# Minibinder substitutions against Arabidopsis thaliana adenylylsulfatase HINT1

Target sequence: MSHRVSILSSHFSPASAVMASEKEAALAATPSDSPTIFDKIISKEIPSTVVFEDDKVLAFRDITPQGPVHILLIPKVRDGLTGLSKAEERHIDILGRLLYTAKLVAKQEGLAEGFRIVINDGPQGCQSVYHIHVHLIGGRQMNWPPG

Starting binder: QSALDRRMLAKLMRLQKAYEAKAKAAKSEEEAERYEKEFMKQIDLLIAEYKREKKKLEKAKKKKQ

Predicted complex (target, then binder):
């Protein structure tokens, strides 16, 4: 029994096996192409207040607004953009389009006195939907520092 | 925006807040994935309820005409 339990115990501790298994499960379980609530908003399966839409970007009002104007801007095709930290060079165009659209929407919403753009990334960034989204917040005095 | 839509958005808001609290408290990637799957299941149930209620309202509206 060269592969028997005693050999495994002598060169592979139970704690090491558990850690390796958990790491492999965590990698397999990372947020990826699983549907999110934003996919249901894009498909119109749930209602939203859309303020801008073209072939690449959807902008709609946040249901829990943090100011008189709080809009989310998302790519209609996620393309692996679960968050900003997952961006690759091929995503530069859609990222630029998101920011440019935020500027257009800010004008539509009358935010001439200023606004704030936020992209939450990962757990410490308070990201809860793993489909990249840009927050546009305005219509009030924003505080500094953020957070 | 109809009364049905407002009720749907209110339910969605409560569901999202509950999910955010659980996601923030997650202690492992496995636990976070489980909470996300539970959240999406609740969203699908809410969508099914919304669609059924919308059909009922449309049929009742036609009967009154």
């Amino acid at each position: 029994m060269s592969h028997r339990v005693s050999i495994l115990s002598s060169h592979f501790s139970p704690a090491s096996a558990v850690m390796a298994s958990e790491k492999e499960a965590a990698l397999a379980a990372t947020p990826s192409d699983s549907p999110t609530i934003f996919d249901k908003i894009i498909s119109k399966e749930i209602p939203s207040t859309v303020v801008f839409e073209d072939d690449k970007v959807l902008a709609f009002r946040d249901i829990t607004p943090q100011g008189p104007v709080h809009i989310l801007l998302i790519p209609k095709v996620r393309d692996g953009l679960t968050g900003l930290s997952k961006a690759e060079e091929r995503h530069i165009d859609i990222l630029g389009r998101l920011l440019y659209t935020a500027k257009l929407v800010a004008k539509q919403e009358g935010l001439a006195e200023g606004f704030r753009i936020v992209i939450n990334d990962g757990p410490q960034g308070c990201q809860s939907v793993y489909h990249i989204h840009v927050h546009l917040i305005g219509g009030r005095q924003m505080n500094w520092p953020p957070g | 925006q109809s009364a049905l839509d407002r009720r749907m958005l209110a339910k969605l808001m409560r569901l999202q807040k509950a999910y955010e609290a659980k996601a923030k408290a997650a202690k492992s990637e496995e636990e976070a994935e489980r909470y996300e799957k539970e959240f999406m299941k609740q969203i699908d149930l809410l969508i099914a309820e919304y669609k059924r209620e919308k059909k009922k309202l449309e049929k009742a509206k036609k009967k009154k005409q």

All structures and binding outcomes here are computed predictions, not measurements.

## Isoleucine in place of Met8, glutamate in place of Asp44

The starting binder has no reliable pose, so its contacts are unknown. Before these substitutions go on an order sheet, are they predicted to hurt binding?

No, they are essentially neutral, and the start remains the running best. Ile8 rests against target Pro47, while Glu44 finds no lasting partner.

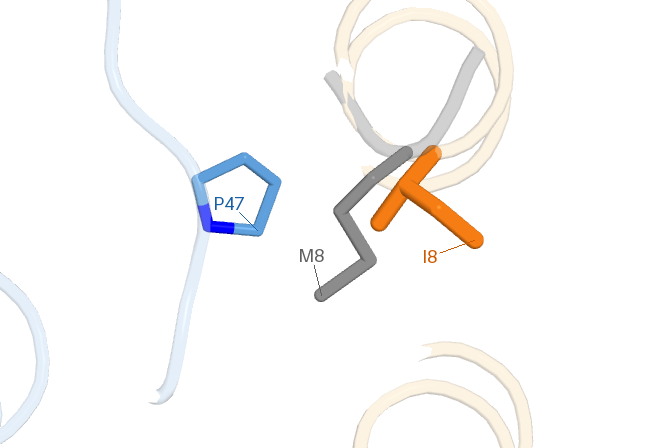
Isoleucine in place of Met8 near target Pro47, with the old binder overlaid on the new pose (old side chain gray, new orange, target residues blue). Each close-up shows one of several predicted models, with close polar atoms joined by dashes; only those that persist from model to model count as bonds in the text.

## Tyrosine in place of Asp44, isoleucine in place of Tyr50

Neither original residue has known contacts. Would you expect this pair to destabilise the complex?

Yes, the complex is likely destabilised. The variant cannot be placed reliably either, so contacts offer no explanation.

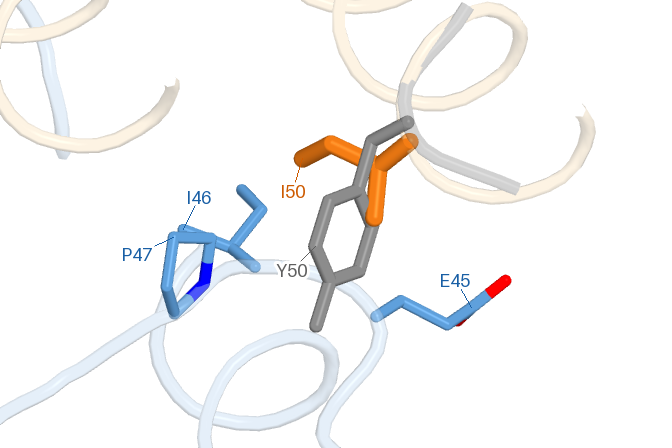
Isoleucine in place of Tyr50, old binder overlaid, with target Glu45, Ile46 and Pro47.

## Methionine in place of Leu9, glycine in place of Ser28

Leu9 lies in the binder's first helix and Ser28 in its loop, both without known partners. Does this variant have better predicted affinity than the running best?

Yes, and both substitutions carry forward. Met9 grazes target Pro47, Thr49 and Ile63, and Gly28 brushes target Glu24. Flexible methionine may fit this largely nonpolar patch, or glycine may ease the turn.

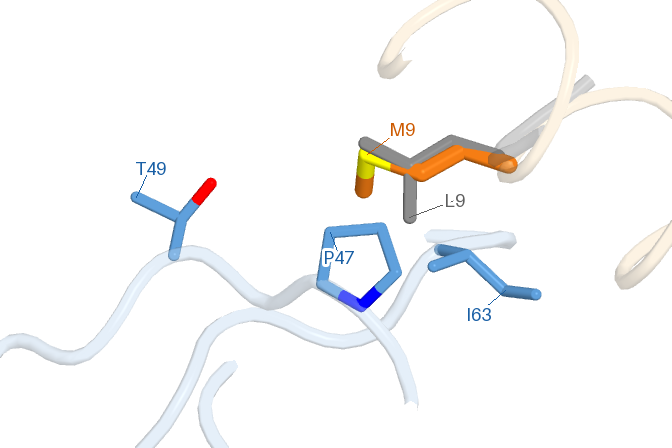
Methionine in place of Leu9, with target Pro47, Thr49 and Ile63.

## Valine in place of both Asp5 and Glu29

Binder Asp5 lies against target Pro47, and Glu29, in the second helix, against target Leu27. Any predicted binding penalty?

None, and no bonus either, so neither is kept. Val5 still meets Pro47, and Val29 meets target Ala26, Leu27 and Ala29. The pose shifts, with gains and losses elsewhere that may cancel.

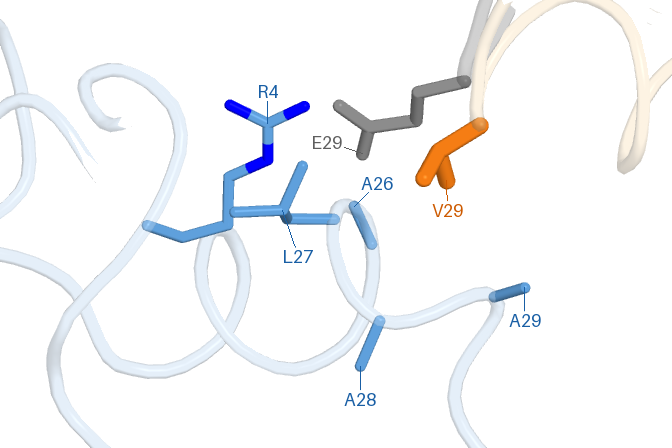
Valine in place of Glu29, old binder overlaid, with target Arg4, Ala26, Leu27, Ala28 and Ala29.

## Arginine in place of Lys27, glutamine in place of Ile47

Binder Lys27 skims target Glu24, while Ile47 nestles against target Lys40, Glu45 and Ile46. These substitutions would impair recognition: true?

True, predicted recognition is impaired. Arg27 holds no steady contact. Gln47 keeps isoleucine's neighbours and hydrogen-bonds to Lys40 and Glu45, but the pose shifts, separating binder Met8 from target Ile46 and breaking binder Lys51's salt bridge to Glu45. The new bonds may not repay those losses.

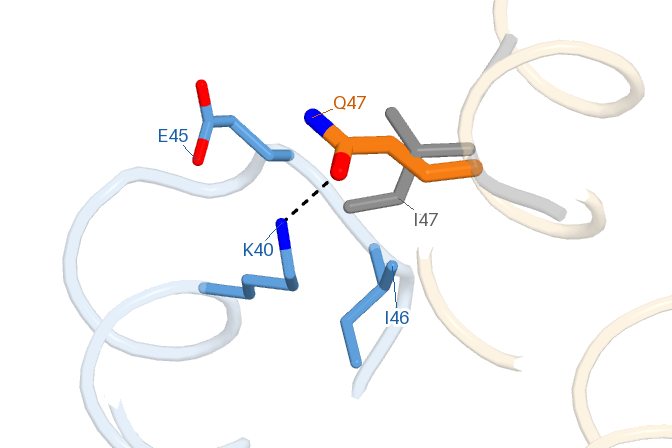
Glutamine in place of Ile47, with target Lys40, Glu45 and Ile46.

## Valine in place of both Met9 and Met40

Binder Met9 lightly contacts target Pro47, Thr49 and Ile63, and Met40 leans on target Thr36. Before ordering this variant, should you expect binding to suffer?

Yes, predicted binding suffers greatly. No dependable pose remains. Short, branched valine may lack the reach of methionine and suit the helices less well, though neither position can be blamed alone.

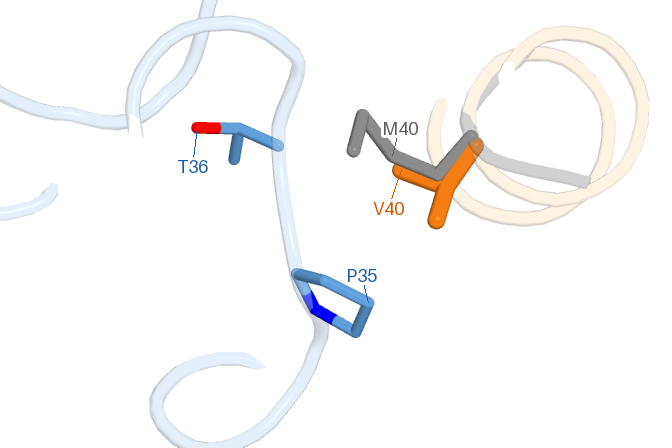
Valine in place of Met40, old binder overlaid, with target Pro35 and Thr36.

## Histidine in place of Lys27, aspartate in place of Glu29

Binder Lys27 just reaches target Glu24, and Glu29 rests on target Leu27. Would you expect a less stable complex?

Yes, it is likely destabilised. The binder's placement becomes uncertain, leaving no contacts to explain why.

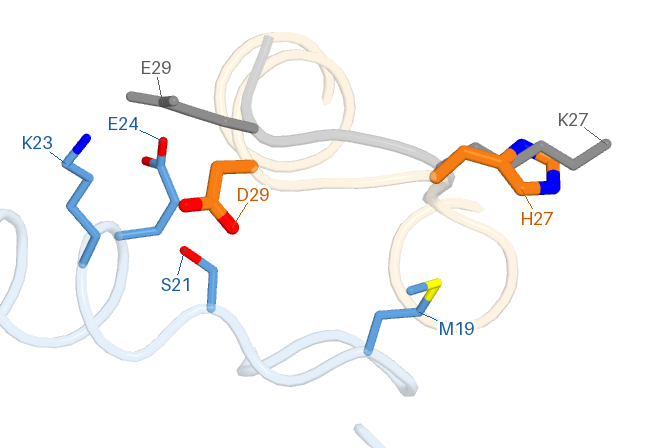
Histidine in place of Lys27 and aspartate in place of Glu29, old binder overlaid, with target Met19, Ser21, Lys23 and Glu24.

## Tyrosine in place of Ala26, asparagine in place of Gly28

Both original loop residues graze target Glu24. Does replacing them give better predicted affinity than the running best has?

No, about equal affinity, so the running best stands. In a shifted pose, both new residues brush target Pro123, perhaps too lightly for their added bulk to matter.

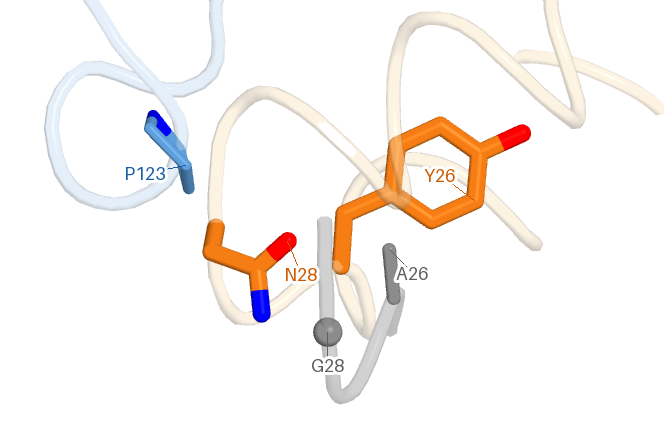
Tyrosine in place of Ala26 and asparagine in place of Gly28, old binder overlaid, with target Pro123.

## Phenylalanine in place of Met8, serine in place of Gly28

Binder Met8 sits against target Ile46 and Pro47, and Gly28 skims target Glu24. Any binding penalty?

Yes, a penalty is predicted. The pose becomes unreliable. A rigid ring may fit poorly where methionine can bend, or restoring serine may undo a benefit of glycine.

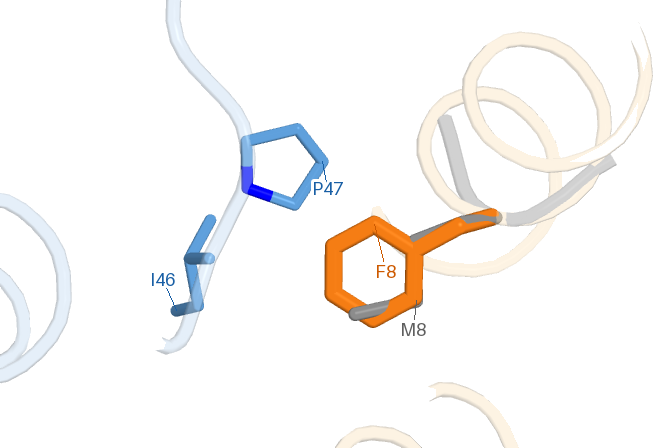
Phenylalanine in place of Met8, old binder overlaid, with target Ile46 and Pro47.

## Lysine in place of Glu29, histidine in place of Tyr35

Binder Glu29 contacts target Leu27, while Tyr35 has no regular partner. This pair would impair recognition: true?

Not true; predicted recognition stays steady, and neither is kept. Lys29 grazes target Arg4, and His35 remains unengaged. The pose shifts, and new packing, including binder Gln16 on target Thr64, may offset losses such as binder Asp44's salt bridge to target Lys40.

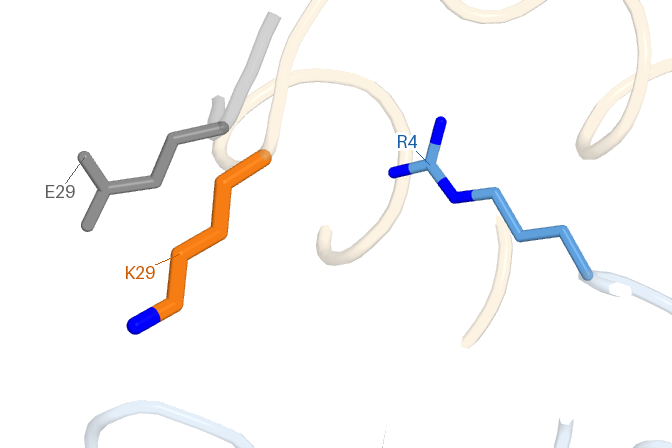
Lysine in place of Glu29, old binder overlaid, with target Arg4.

## Arginine in place of Lys17, lysine in place of Glu29

Binder Lys17 rests on target Thr64, and Glu29 on target Leu27. Before this pair is ordered, is it predicted to hurt binding?

Yes, slightly. The binder adopts a different pose, with Arg17 against target Ser128 and Lys29 only skimming Leu27. That rearrangement obscures the cause.

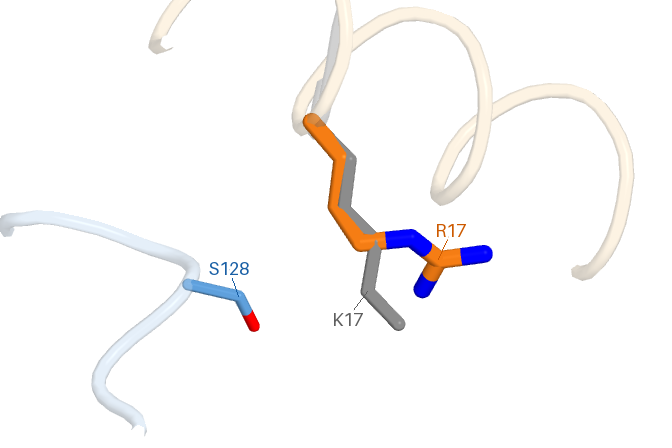
Arginine in place of Lys17, old binder overlaid, with target Ser128.

## Phenylalanine in place of Ala32, glutamate in place of Asp44

In the binder's second helix, Ala32 has no lasting contact, and Asp44 forms a salt bridge with target Lys40. Would you expect these substitutions to destabilise the complex?

No, it is likely stabilised by a large margin, and this becomes the running best. In a shifted pose, Phe32 packs against target Ser128 and Tyr130, while Glu44 keeps the bridge. The aromatic ring plausibly covers surface that alanine cannot reach, although this variant does not separate the two substitutions.

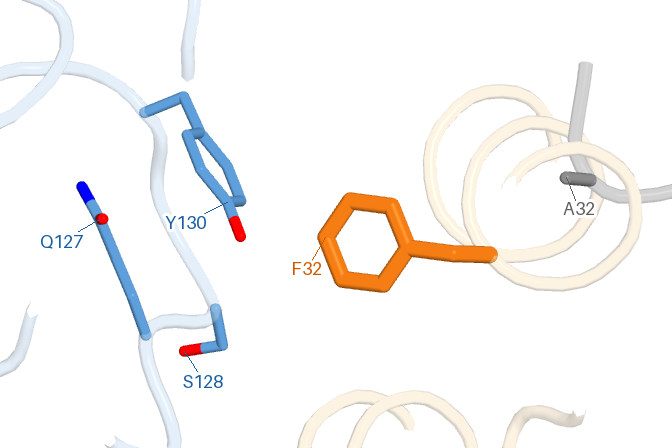
Phenylalanine in place of Ala32, with target Gln127, Ser128 and Tyr130.

## Alanine in place of Ser2, arginine in place of Lys51

Binder Ser2 has no steady partner, and Lys51 pairs with target Glu45. Does predicted affinity exceed that of the running best?

No, it is about equal, and neither is kept. Ala2 stays unengaged, and Arg51 preserves the salt bridge despite a shifted pose, suggesting that either positive side chain serves.

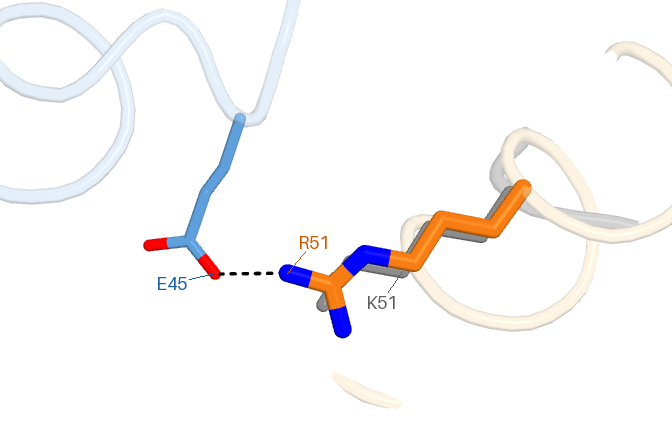
Arginine in place of Lys51, with target Glu45.

## Aspartate in place of Glu44, glutamine in place of Lys61

Binder Glu44 pairs with target Lys40, while Lys61 makes no consistent contact. Any predicted binding penalty?

Yes, a slight one. Asp44 keeps the bridge and Gln61 stays free, but packing changes elsewhere, with binder Met40 leaving target Ile37. Glutamate's length may help a little in this pose. The small cost of reverting suggests that Phe32 supplies most of the earlier gain.

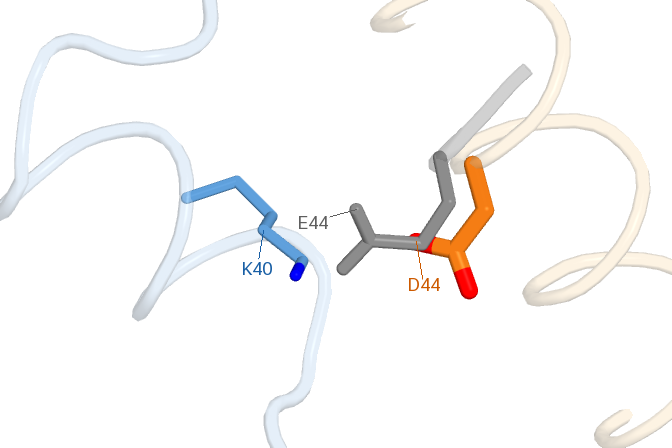
Aspartate in place of Glu44, with target Lys40.

## Lysine in place of Arg7, alanine in place of Met13

In the binder's first helix, Arg7 has no steady contact, and Met13 lies against target Ile63. These substitutions would impair recognition: true?

Not true; predicted recognition improves, and both carry forward. Lys7 remains unengaged, and Ala13 still meets Ile63. Compact, helix-favouring alanine may fit more easily, but the unchanged contacts do not establish a cause.

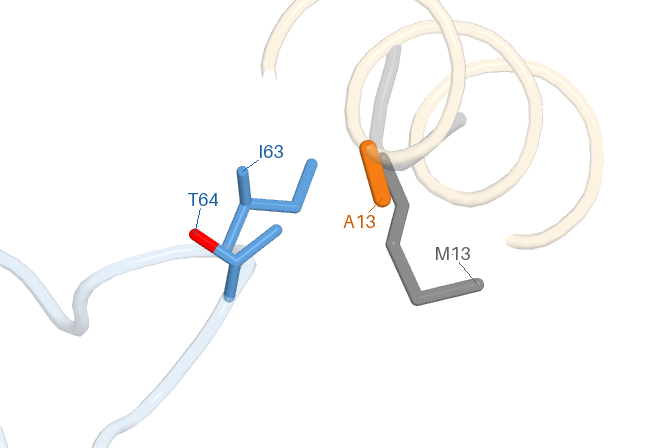
Alanine in place of Met13, with target Ile63 and Thr64.

## Glycine in place of Ala10, arginine in place of Lys51

Binder Ala10 has no regular partner, and Lys51 bridges to target Glu45. Before ordering these, should you expect weaker binding?

No, the prediction is essentially neutral, and the running best stands. Gly10 stays unengaged and Arg51 keeps the bridge. New hydrogen bonds from binder Gln1 and Glu29 to the target backbone bring no evident net benefit.

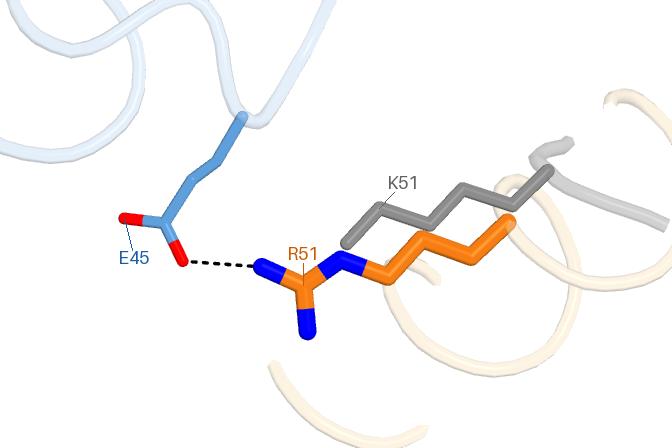
Arginine in place of Lys51, beside target Glu45.

## Valine in place of Gln16, asparagine in place of Tyr19

Binder Gln16 hydrogen-bonds to target Thr64, while Tyr19 lies against target Ser128 and hydrogen-bonds to its backbone. Would you expect this pair to destabilise the complex?

Yes, it is likely destabilised. Val16 packs against target Ile63, and Asn19 scarcely reaches Ser128. Losing the hydrogen bonds and the tyrosine's packing probably outweighs the new contacts.

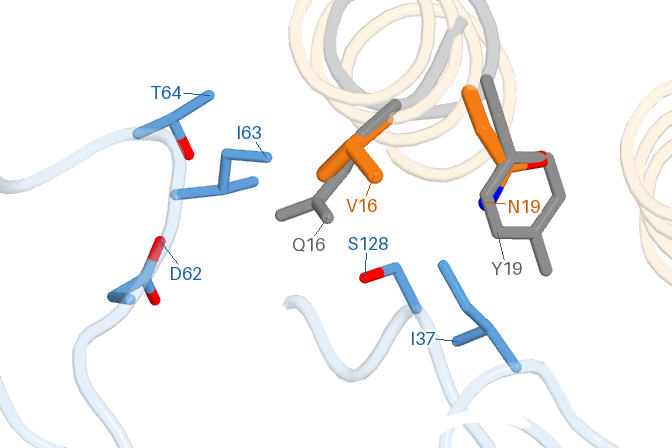
Valine in place of Gln16 and asparagine in place of Tyr19, with target Ile37, Asp62, Ile63, Thr64 and Ser128.

## The overall best and what HINT1 wants

The best design carries Lys7, Met9, Ala13, Gly28, Phe32 and Glu44. Its predicted binding is far better than the start's, with moderate confidence in the modelled interface.

Final binder: QSALDRKMMAKLARLQKAYEAKAKAAKGEEEFERYEKEFMKQIELLIAEYKREKKKLEKAKKKKQ

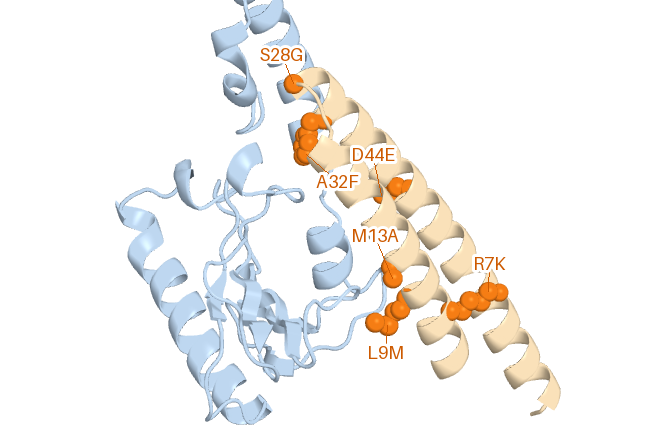
The final complex, with the target pale blue, the binder pale orange and side chains that differ from the start as orange spheres.

The predictions favour nonpolar side chains at binder positions 8, 9, 12 and 13, covering target Ile46, Pro47 and Ile63, with methionine at 8 and 9 and alanine sufficient at 13. Binder Phe39, Met40, Ile47 and Tyr50 extend this packing along the target from Thr36 to Pro47. An aromatic ring at binder position 32, against target Ser128 and Tyr130, appears especially useful.

They also favour an acid at binder position 44 facing target Lys40, and lysine or arginine at 51 facing target Glu45. Binder Gln16 supplies a hydrogen bond to target Thr64, as binder Tyr19 and Glu20 do to target Ser128.

They disfavour shortening the binder's Met9 and Met40 to valine, making Ile47 polar, putting phenylalanine at position 8, or removing the hydrogen bonds at 16 and 19. Each warning comes from paired substitutions, so individual blame remains uncertain.